Client: What is the starting design, and how does it sit on its target?

Consultant: The target is the small subunit of exodeoxyribonuclease 7 from the PVC group of bacteria, and the binder is a nanobody of 116 residues.

Target: MGKKNQTAPASFEEALEELEAILREIESGKVSLEDSLVKYERGNFLIQHCRGILNSAEKRIEEITRNADGTTSTAPMQQPSGED

Starting nanobody: EVQLVESGGGLVQAGGSLGLSCSASGLTSSITSMGWYRQAPGKQREFVARIYPADVTKYADTVKGRFTISRDNAKNTVYLQMNSLKPEDTAVYYCSSSTSNGGRYWGQGTLVTVSS

Predicted starting complex, target first:
Amino acid sequence: MGKKNQTAPASFEEALEELEAILREIESGKVSLEDSLVKYERGNFLIQHCRGILNSAEKRIEEITRNADGTTSTAPMQQPSGED
Amino acid sequence: EVQLVESGGGLVQAGGSLGLSCSASGLTSSITSMGWYRQAPGKQREFVARIYPADVTKYADTVKGRFTISRDNAKNTVYLQMNSLKPEDTAVYYCSSSTSNGGRYWGQGTLVTVSS
């Protein structure tokens, strides 16, 4: 079998919803040890996925802050194509 | 083109059982979850059940203990086993699929009628 590839949810909210369902099942006490390990592995993947989403959001915030912090946004010149 | 096709709907007496299935085809991205929703006449569509990777499941409170969602990993197919059916379970049942690139897909629905 090739490398394990887990399917990533499209959104942070979908990942959290799945994580909640995982926790509920594990906490129920109805899951065998082997199945619990598989579910914990999925949960860890979702956590790393969420960390990636948060890191991307942090970078966008840093870009916004950098542009606001020192960027002169003097409109350099009118485009003299004059008339459109 | 992505298609979800439901089957298994029909007429059943209260207390009876019915199994639904839904097959997905034409997918261009990985499925992140599949599930079932239902819409009774004059009501809004409501969540019934959803299944995630590692066979993690979630159910609406109104169906817990009576309905079981399952899937066949090899066939992109989801099933809903409905037991102890009640007249209030009468609805059009819709299959739903979510994918990793953000796609959400719906089937055309299958009618389940539970008579008293």

Numbering runs sequentially along each chain, not by an antibody scheme. All structures and binding effects here are computed, not measured.

In the binder's CDR1, Ser30 and Thr32 rest on a target loop, both at Thr7 and the latter also at Pro9. CDR2 faces the target's helices: Tyr52 lies against target Glu18, Pro53 against Arg42, and Val56 against Ala21, Ile22, Glu25 and Lys39. The binder's Ala54 makes a backbone hydrogen bond to target Lys39, and its Thr57 hydrogen-bonds to Glu25.

Client: If p.Val56Gly and p.Ser98Gly were made in the binder, would you call the result stronger or weaker?

Consultant: Weaker, by prediction, so the starting design remains the current lead. Val56 covers the target patch around Ala21 and Ile22, while Ser98 in CDR3 only grazes target Glu14. The variant has no reliable pose. Glycines remove side chains and loosen loops, which could explain it, but neither replacement can be singled out.

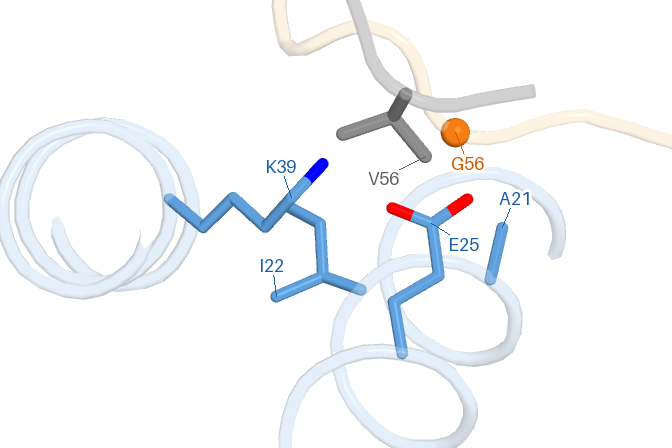
Binder p.Val56Gly is shown with target Ala21, Ile22, Glu25 and Lys39, with the old side chain gray, the new residue orange and the target's residues blue. The close-ups each come from a single predicted structure, whose polar contacts are dashed; only those that persist from model to model count as bonds in the text.

Client: Rate p.Tyr52Leu with p.Asn101Asp as positive, negative or null for affinity.

Consultant: Strongly negative, as modelled, and both are dropped. Tyr52 lies on target Glu18, Asn101 has no lasting contact, and the variant finds no dependable placement. Leucine lacks the flat ring, and aspartate brings negative charge toward a glutamate-rich target; either might hurt.

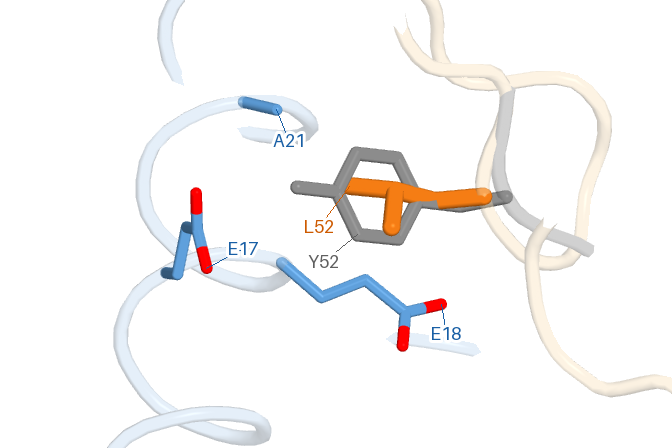
Binder p.Tyr52Leu is laid onto the earlier design's pose, beside target Glu17, Glu18 and Ala21.

Client: Give a verdict on p.Tyr52Arg alone: tighter, looser or the same?

Consultant: Much looser, the prediction says, so the current lead stands. Arginine might seem a natural partner for target Glu18, yet no convincing pose emerges. I infer that this position needs a ring's broad packing surface more than a complementary charge.

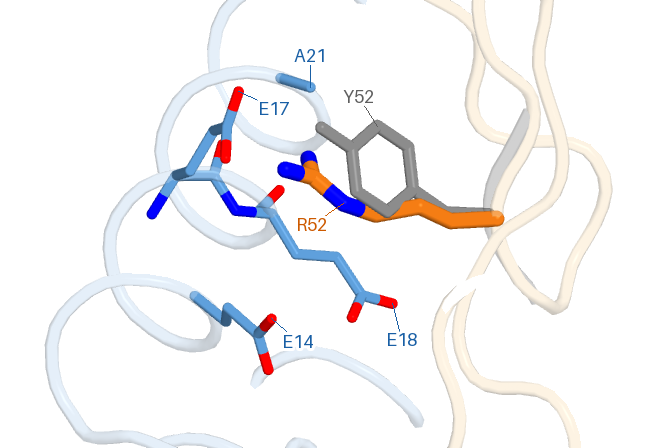
Binder p.Tyr52Arg is laid onto the earlier design's pose, beside target Glu14, Glu17, Glu18 and Ala21.

Client: Does the p.Ser100Phe variant bind more tightly than the current lead?

Consultant: No; predicted binding is weaker, and it is set aside. Ser100, in CDR3, skims target Thr7, Ala8 and Pro9. With phenylalanine the placement becomes uncertain, perhaps because a large ring has no room beside that loop.

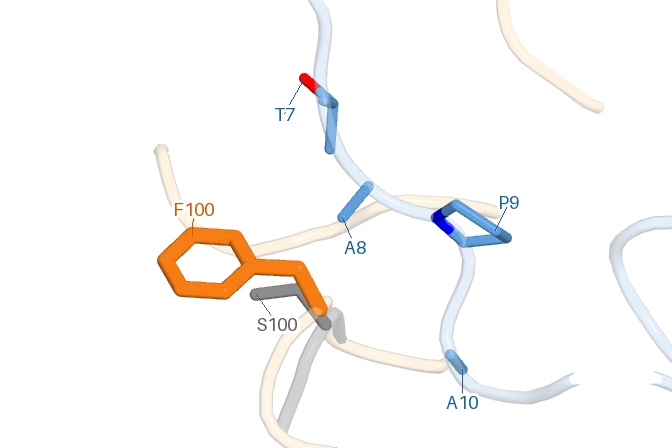
Binder p.Ser100Phe is shown with target Thr7, Ala8, Pro9 and Ala10.

Client: Would p.Tyr52Phe with p.Asp55Gly make a stronger or weaker binder?

Consultant: Stronger, by prediction, and this becomes the current lead. Phe52 spreads over target Glu14, Glu17 and Glu18, where tyrosine covers only Glu18. Position 55 just brushes target Glu25 either way. The binder's Thr32 and Ser33 gain hydrogen bonds to Glu14, and its Arg50 a salt bridge with Glu17, while Ser30 loses its packing on Thr7 and Thr57 a hydrogen bond to Glu25.

Shedding the hydroxyl may let the ring settle on the glutamates' carbon stems, and glycine may ease the CDR2 turn. The credit belongs to the pair.

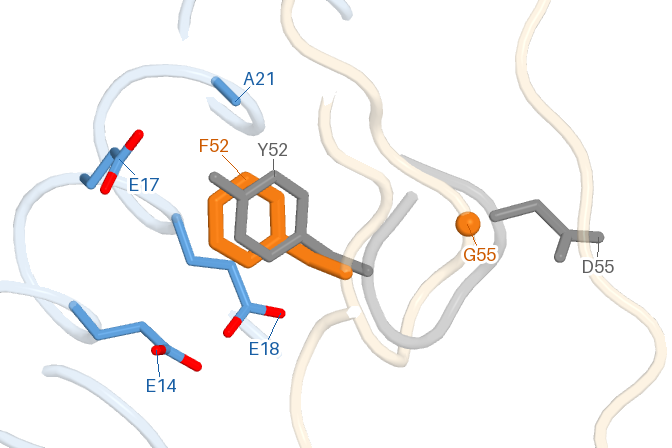
Binder p.Tyr52Phe and p.Asp55Gly are shown with target Glu14, Glu17, Glu18 and Ala21.

Client: How do you rate p.Ser30His with p.Gly55Glu for affinity?

Consultant: Null, most likely, in the prediction, so neither is kept. Old and new residues alike only graze the target, position 30 at Thr7 and position 55 at Glu25. Binder Thr57 regains its bond to Glu25, but Thr32 and Ser33 lose theirs to Glu14, and Ala54 leaves Arg42. An acid at 55 appears tolerable, at least alongside His30.

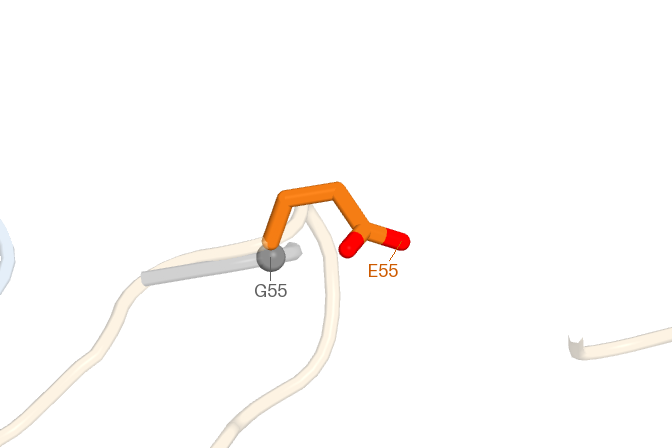
Binder p.Gly55Glu is shown, with no target residue close enough to draw.

Client: What is the verdict on p.Val56Ile with p.Thr99Ala?

Consultant: Far looser, as computed, and the current lead is unchanged. Val56 already meets target Ala21, Ile22, Glu25 and Lys39, whereas Thr99 hardly reaches Ala10. The variant has no trustworthy pose. Isoleucine's extra carbon may overfill a close fit, though the replacement at 99 could contribute.

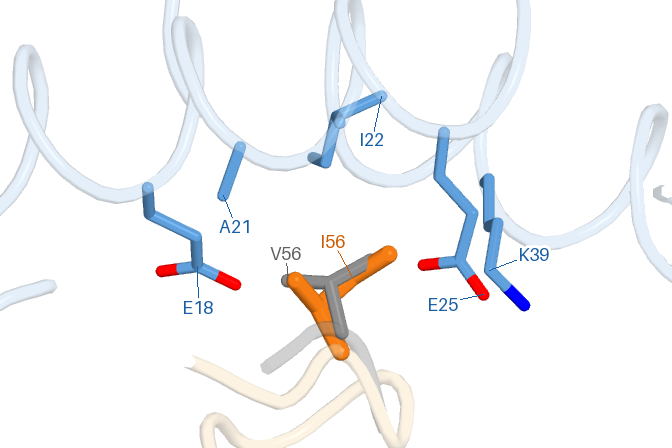
Binder p.Val56Ile is shown with target Glu18, Ala21, Ile22, Glu25 and Lys39.

Client: Does p.Thr32Ser bind the target more tightly than the current lead?

Consultant: Yes, it is predicted to, and it takes over as the current lead. Ser32 keeps threonine's packing on target Pro9 and hydrogen bond to Glu14, and adds a bond to the backbone of Ala8. Its neighbour Ser33 gains a backbone bond to Glu14. This replacement acts alone; losing the methyl group plausibly lets the hydroxyl approach the target loop more closely.

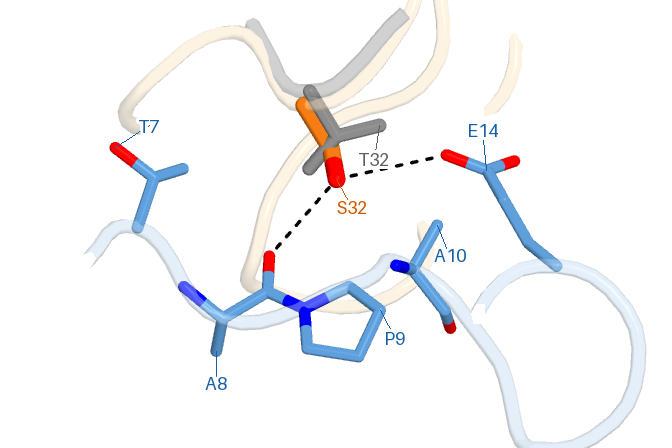
Binder p.Thr32Ser is shown with target Thr7, Ala8, Pro9, Ala10 and Glu14.

Client: With p.Thr57Ser and p.Gly102Arg, is the binder stronger or weaker?

Consultant: Neither; predicted binding is comparable, and the pair is not adopted. Thr57 makes backbone hydrogen bonds to target Arg24 and Glu25, while serine merely skirts Ala21 and Arg24. Binder Ala54 gains packing on Glu18, which may compensate. Arg102, like glycine, scarcely meets target Ala10, and its charge finds no partner.

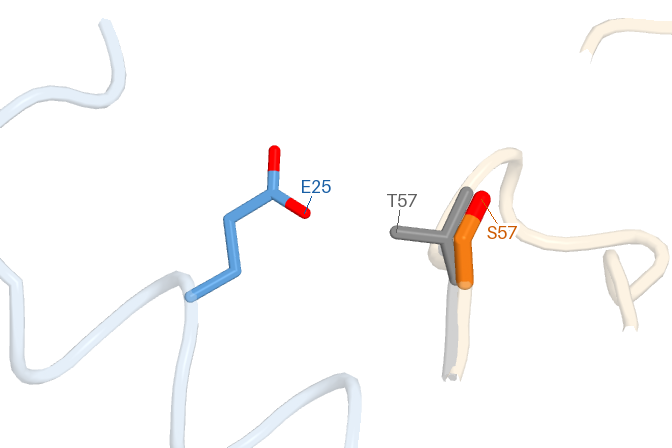
Binder p.Thr57Ser is shown with target Glu25.

Client: Rate p.Thr99Leu with p.Ser100Thr: positive, negative or null?

Consultant: Probably null for modelled affinity, so the current lead stays. Position 99 remains at the fringe of target Ala10. Thr100 keeps serine's packing on target Ala8 but not its hydrogen bond to that backbone. Binder Ser32 gains contact with Ala10, while Ser32 and Ser33 each lose a bond to Glu14 and Thr57 one to Arg24. The contacts don't explain why these losses cost so little.

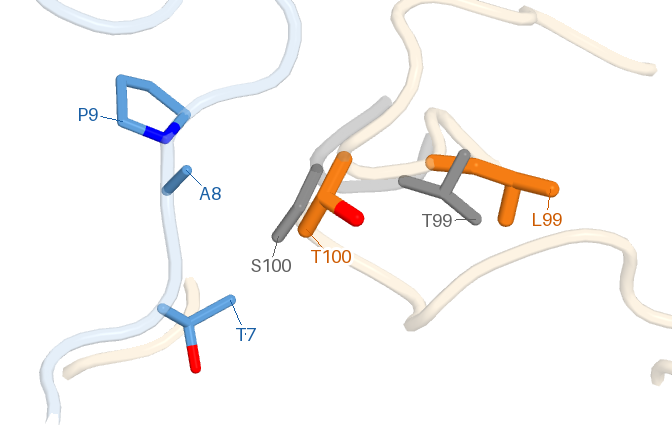
Binder p.Ser100Thr and p.Thr99Leu are shown with target Thr7, Ala8 and Pro9.

Client: Tighter, looser or the same for p.Phe52Asp with p.Gly102Ser?

Consultant: Much looser, by prediction, and both are discarded. The binder adopts a different pose. Asp52 abandons the ring's place on target Glu14, Glu17 and Glu18 and only brushes Arg24; position 102 drifts from Ala10 toward Asn5, Gln6 and Thr7. Putting an acid among acids while removing the ring is the likelier cause, consistent with the other non-aromatic residues at 52.

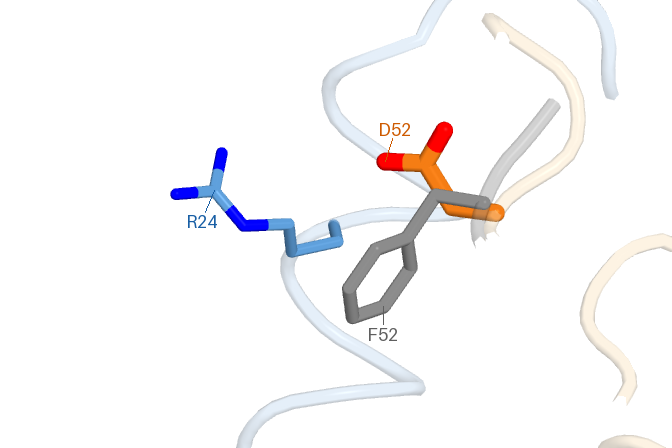
Binder p.Phe52Asp is shown with target Arg24, with the old binder laid onto the new pose.

Client: Does the variant with p.Val56Ala and p.Ser100Pro bind more tightly than the current lead?

Consultant: Yes, in the prediction, and it is the new current lead. Ala56 keeps target Ala21 and Ile22 but releases Glu25 and Lys39. Pro100 rests on target Ala8 without serine's hydrogen bond. Binder Phe52 now reaches Ala21 and Thr57 gains a bond to Glu25, while Ser32 loses its bond to Glu14 and Ser33 its backbone bond there.

A methyl group at 56 may let CDR2 sit closer while retaining packing that glycine cannot supply, and proline may stiffen CDR3. Their shares can't be separated.

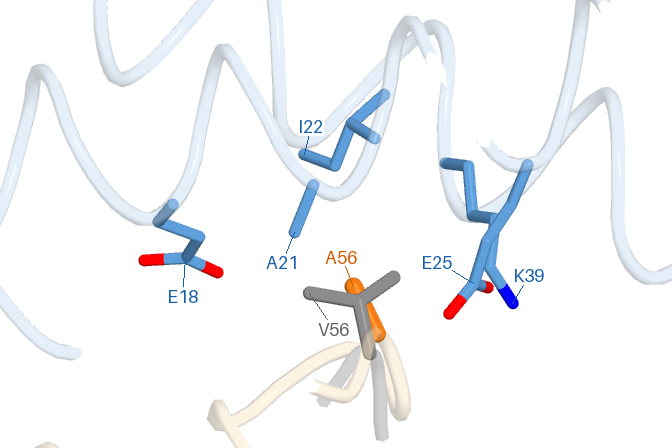
Binder p.Val56Ala is shown with target Glu18, Ala21, Ile22, Glu25 and Lys39.

Client: Would you call the binder stronger or weaker with p.Thr99Val and p.Gly103Asn?

Consultant: Neither; it is expected to bind about as before, and the current lead holds. Position 99 still only grazes target Ala10, and 103 has no consistent contact in either form. Binder Ser30 picks up packing on target Thr7, to no evident benefit.

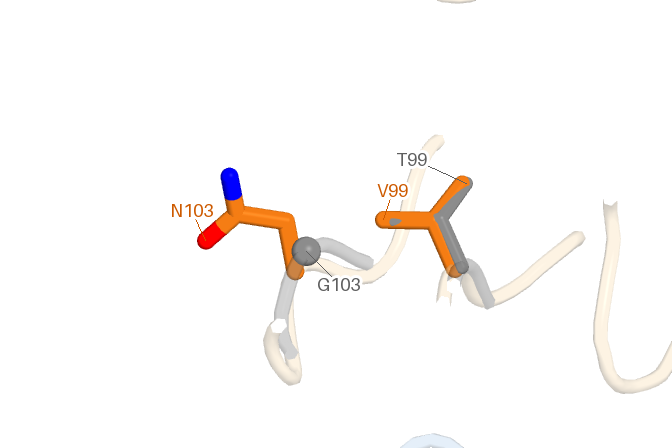
Binder p.Thr99Val and p.Gly103Asn are shown, with no target residue close enough to draw.

Client: What rating does p.Ser33Leu with p.Gly102Val get for affinity?

Consultant: Strongly negative, as computed, so neither goes forward. Leu33 presses on target Glu14 where serine hydrogen-bonds to it, and binder Ser32 loses its bond to the Ala8 backbone. Val102 loses glycine's faint contact with Ala10. I suspect the bulky, nonpolar leucine deprives the carboxylate of a partner and displaces CDR1, though valine may also strain CDR3.

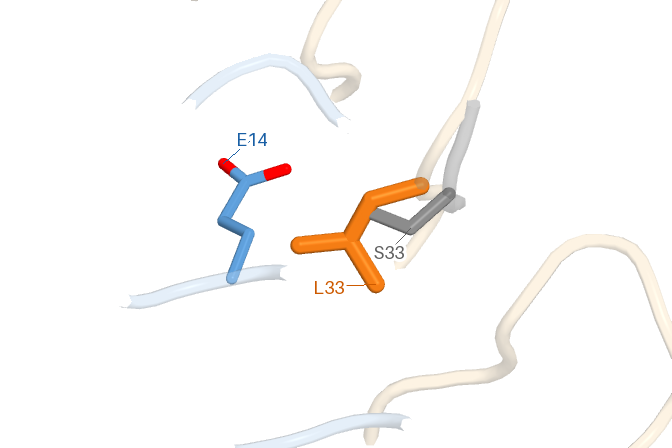
Binder p.Ser33Leu is shown with target Glu14.

Client: And your verdict on p.Arg50Asp with p.Pro53Leu?

Consultant: Far looser, by prediction, leaving the current lead in place. Arg50 forms a salt bridge with target Glu17, and Pro53 lies against Arg42; the variant yields no credible pose. Aspartate would turn attraction into repulsion, and leucine would add bulk while relaxing the loop. Either could be enough.

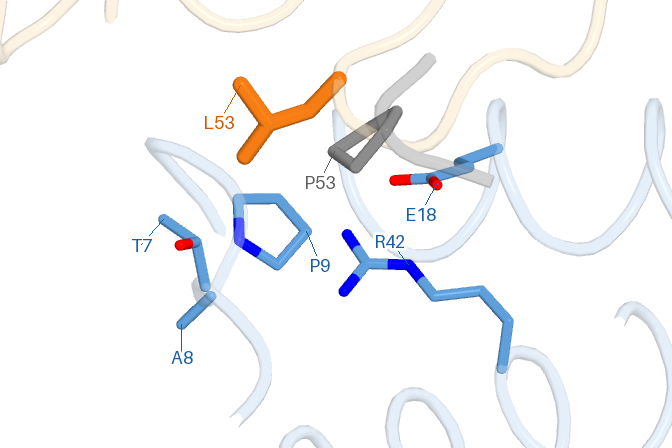
Binder p.Pro53Leu is shown with target Thr7, Ala8, Pro9, Glu18 and Arg42.

Client: Does p.Met34Ile with p.Thr99Val bind more tightly than the current lead?

Consultant: No, predicted binding is essentially unchanged, and the pair is left out. Position 34 makes no sustained contact either way, and 99 stays marginal at target Ala10. Binder Ser32 gains a bond to the Ala10 backbone and Phe52 packs on Glu14, while Arg104 loses its salt bridge with Glu14. These shifts may cancel.

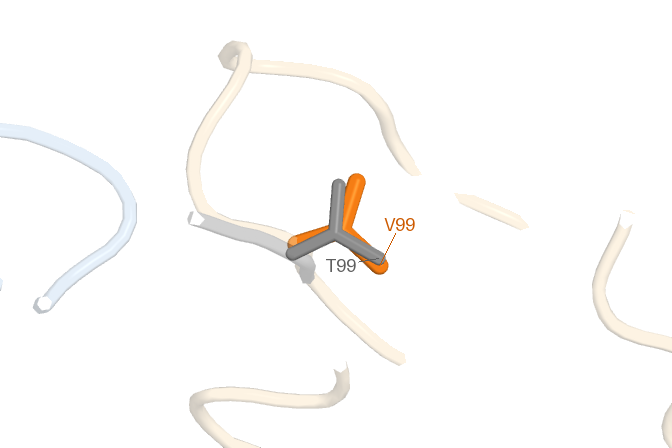
Binder p.Thr99Val is shown, with no target residue close enough to draw.

Client: Which design comes out best overall?

Consultant: The one carrying p.Thr32Ser, p.Tyr52Phe, p.Asp55Gly, p.Val56Ala and p.Ser100Pro. It is predicted to bind far better than the start, with moderate confidence in its interface.

Final nanobody: EVQLVESGGGLVQAGGSLGLSCSASGLTSSISSMGWYRQAPGKQREFVARIFPAGATKYADTVKGRFTISRDNAKNTVYLQMNSLKPEDTAVYYCSSSTPNGGRYWGQGTLVTVSS

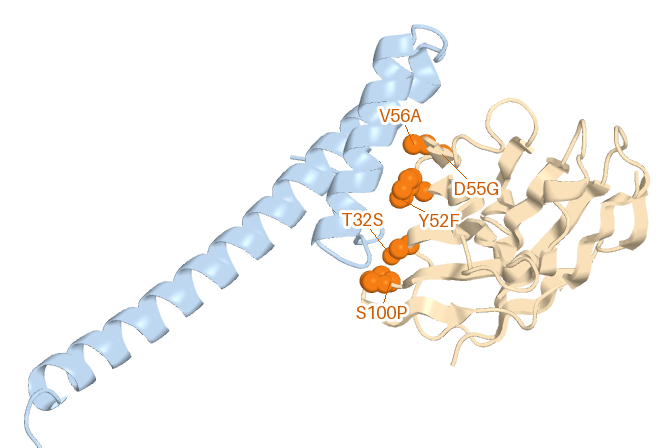
The whole final complex is shown, with the target pale blue, the binder pale orange and side chains that differ from the start as orange spheres.

Client: So what does this target want from a binder?

Consultant: The predictions favor a ring at binder position 52, with phenylalanine lying across target Glu17, Glu18 and Ala21. Polar partners serve the target's acids: binder Arg50 and Lys58 pair with Glu17, Ser33, Ser98 and Arg104 engage Glu14, and Thr57 bonds to Arg24 and Glu25.

Elsewhere they favor compact binder side chains: Ala56 on target Ala21 and Ile22, Pro53 and Ala54 on Arg42, and Ser32 and Pro100 against the loop at Ala8. Binder positions 30, 55, 99 and 103 look more permissive.

They disfavor arginine at 52 and phenylalanine at 100. On the less certain evidence of paired replacements, also avoid leucine or aspartate at 52, glycine or isoleucine at 56, leucine at 33 or 53, and an acid at 50.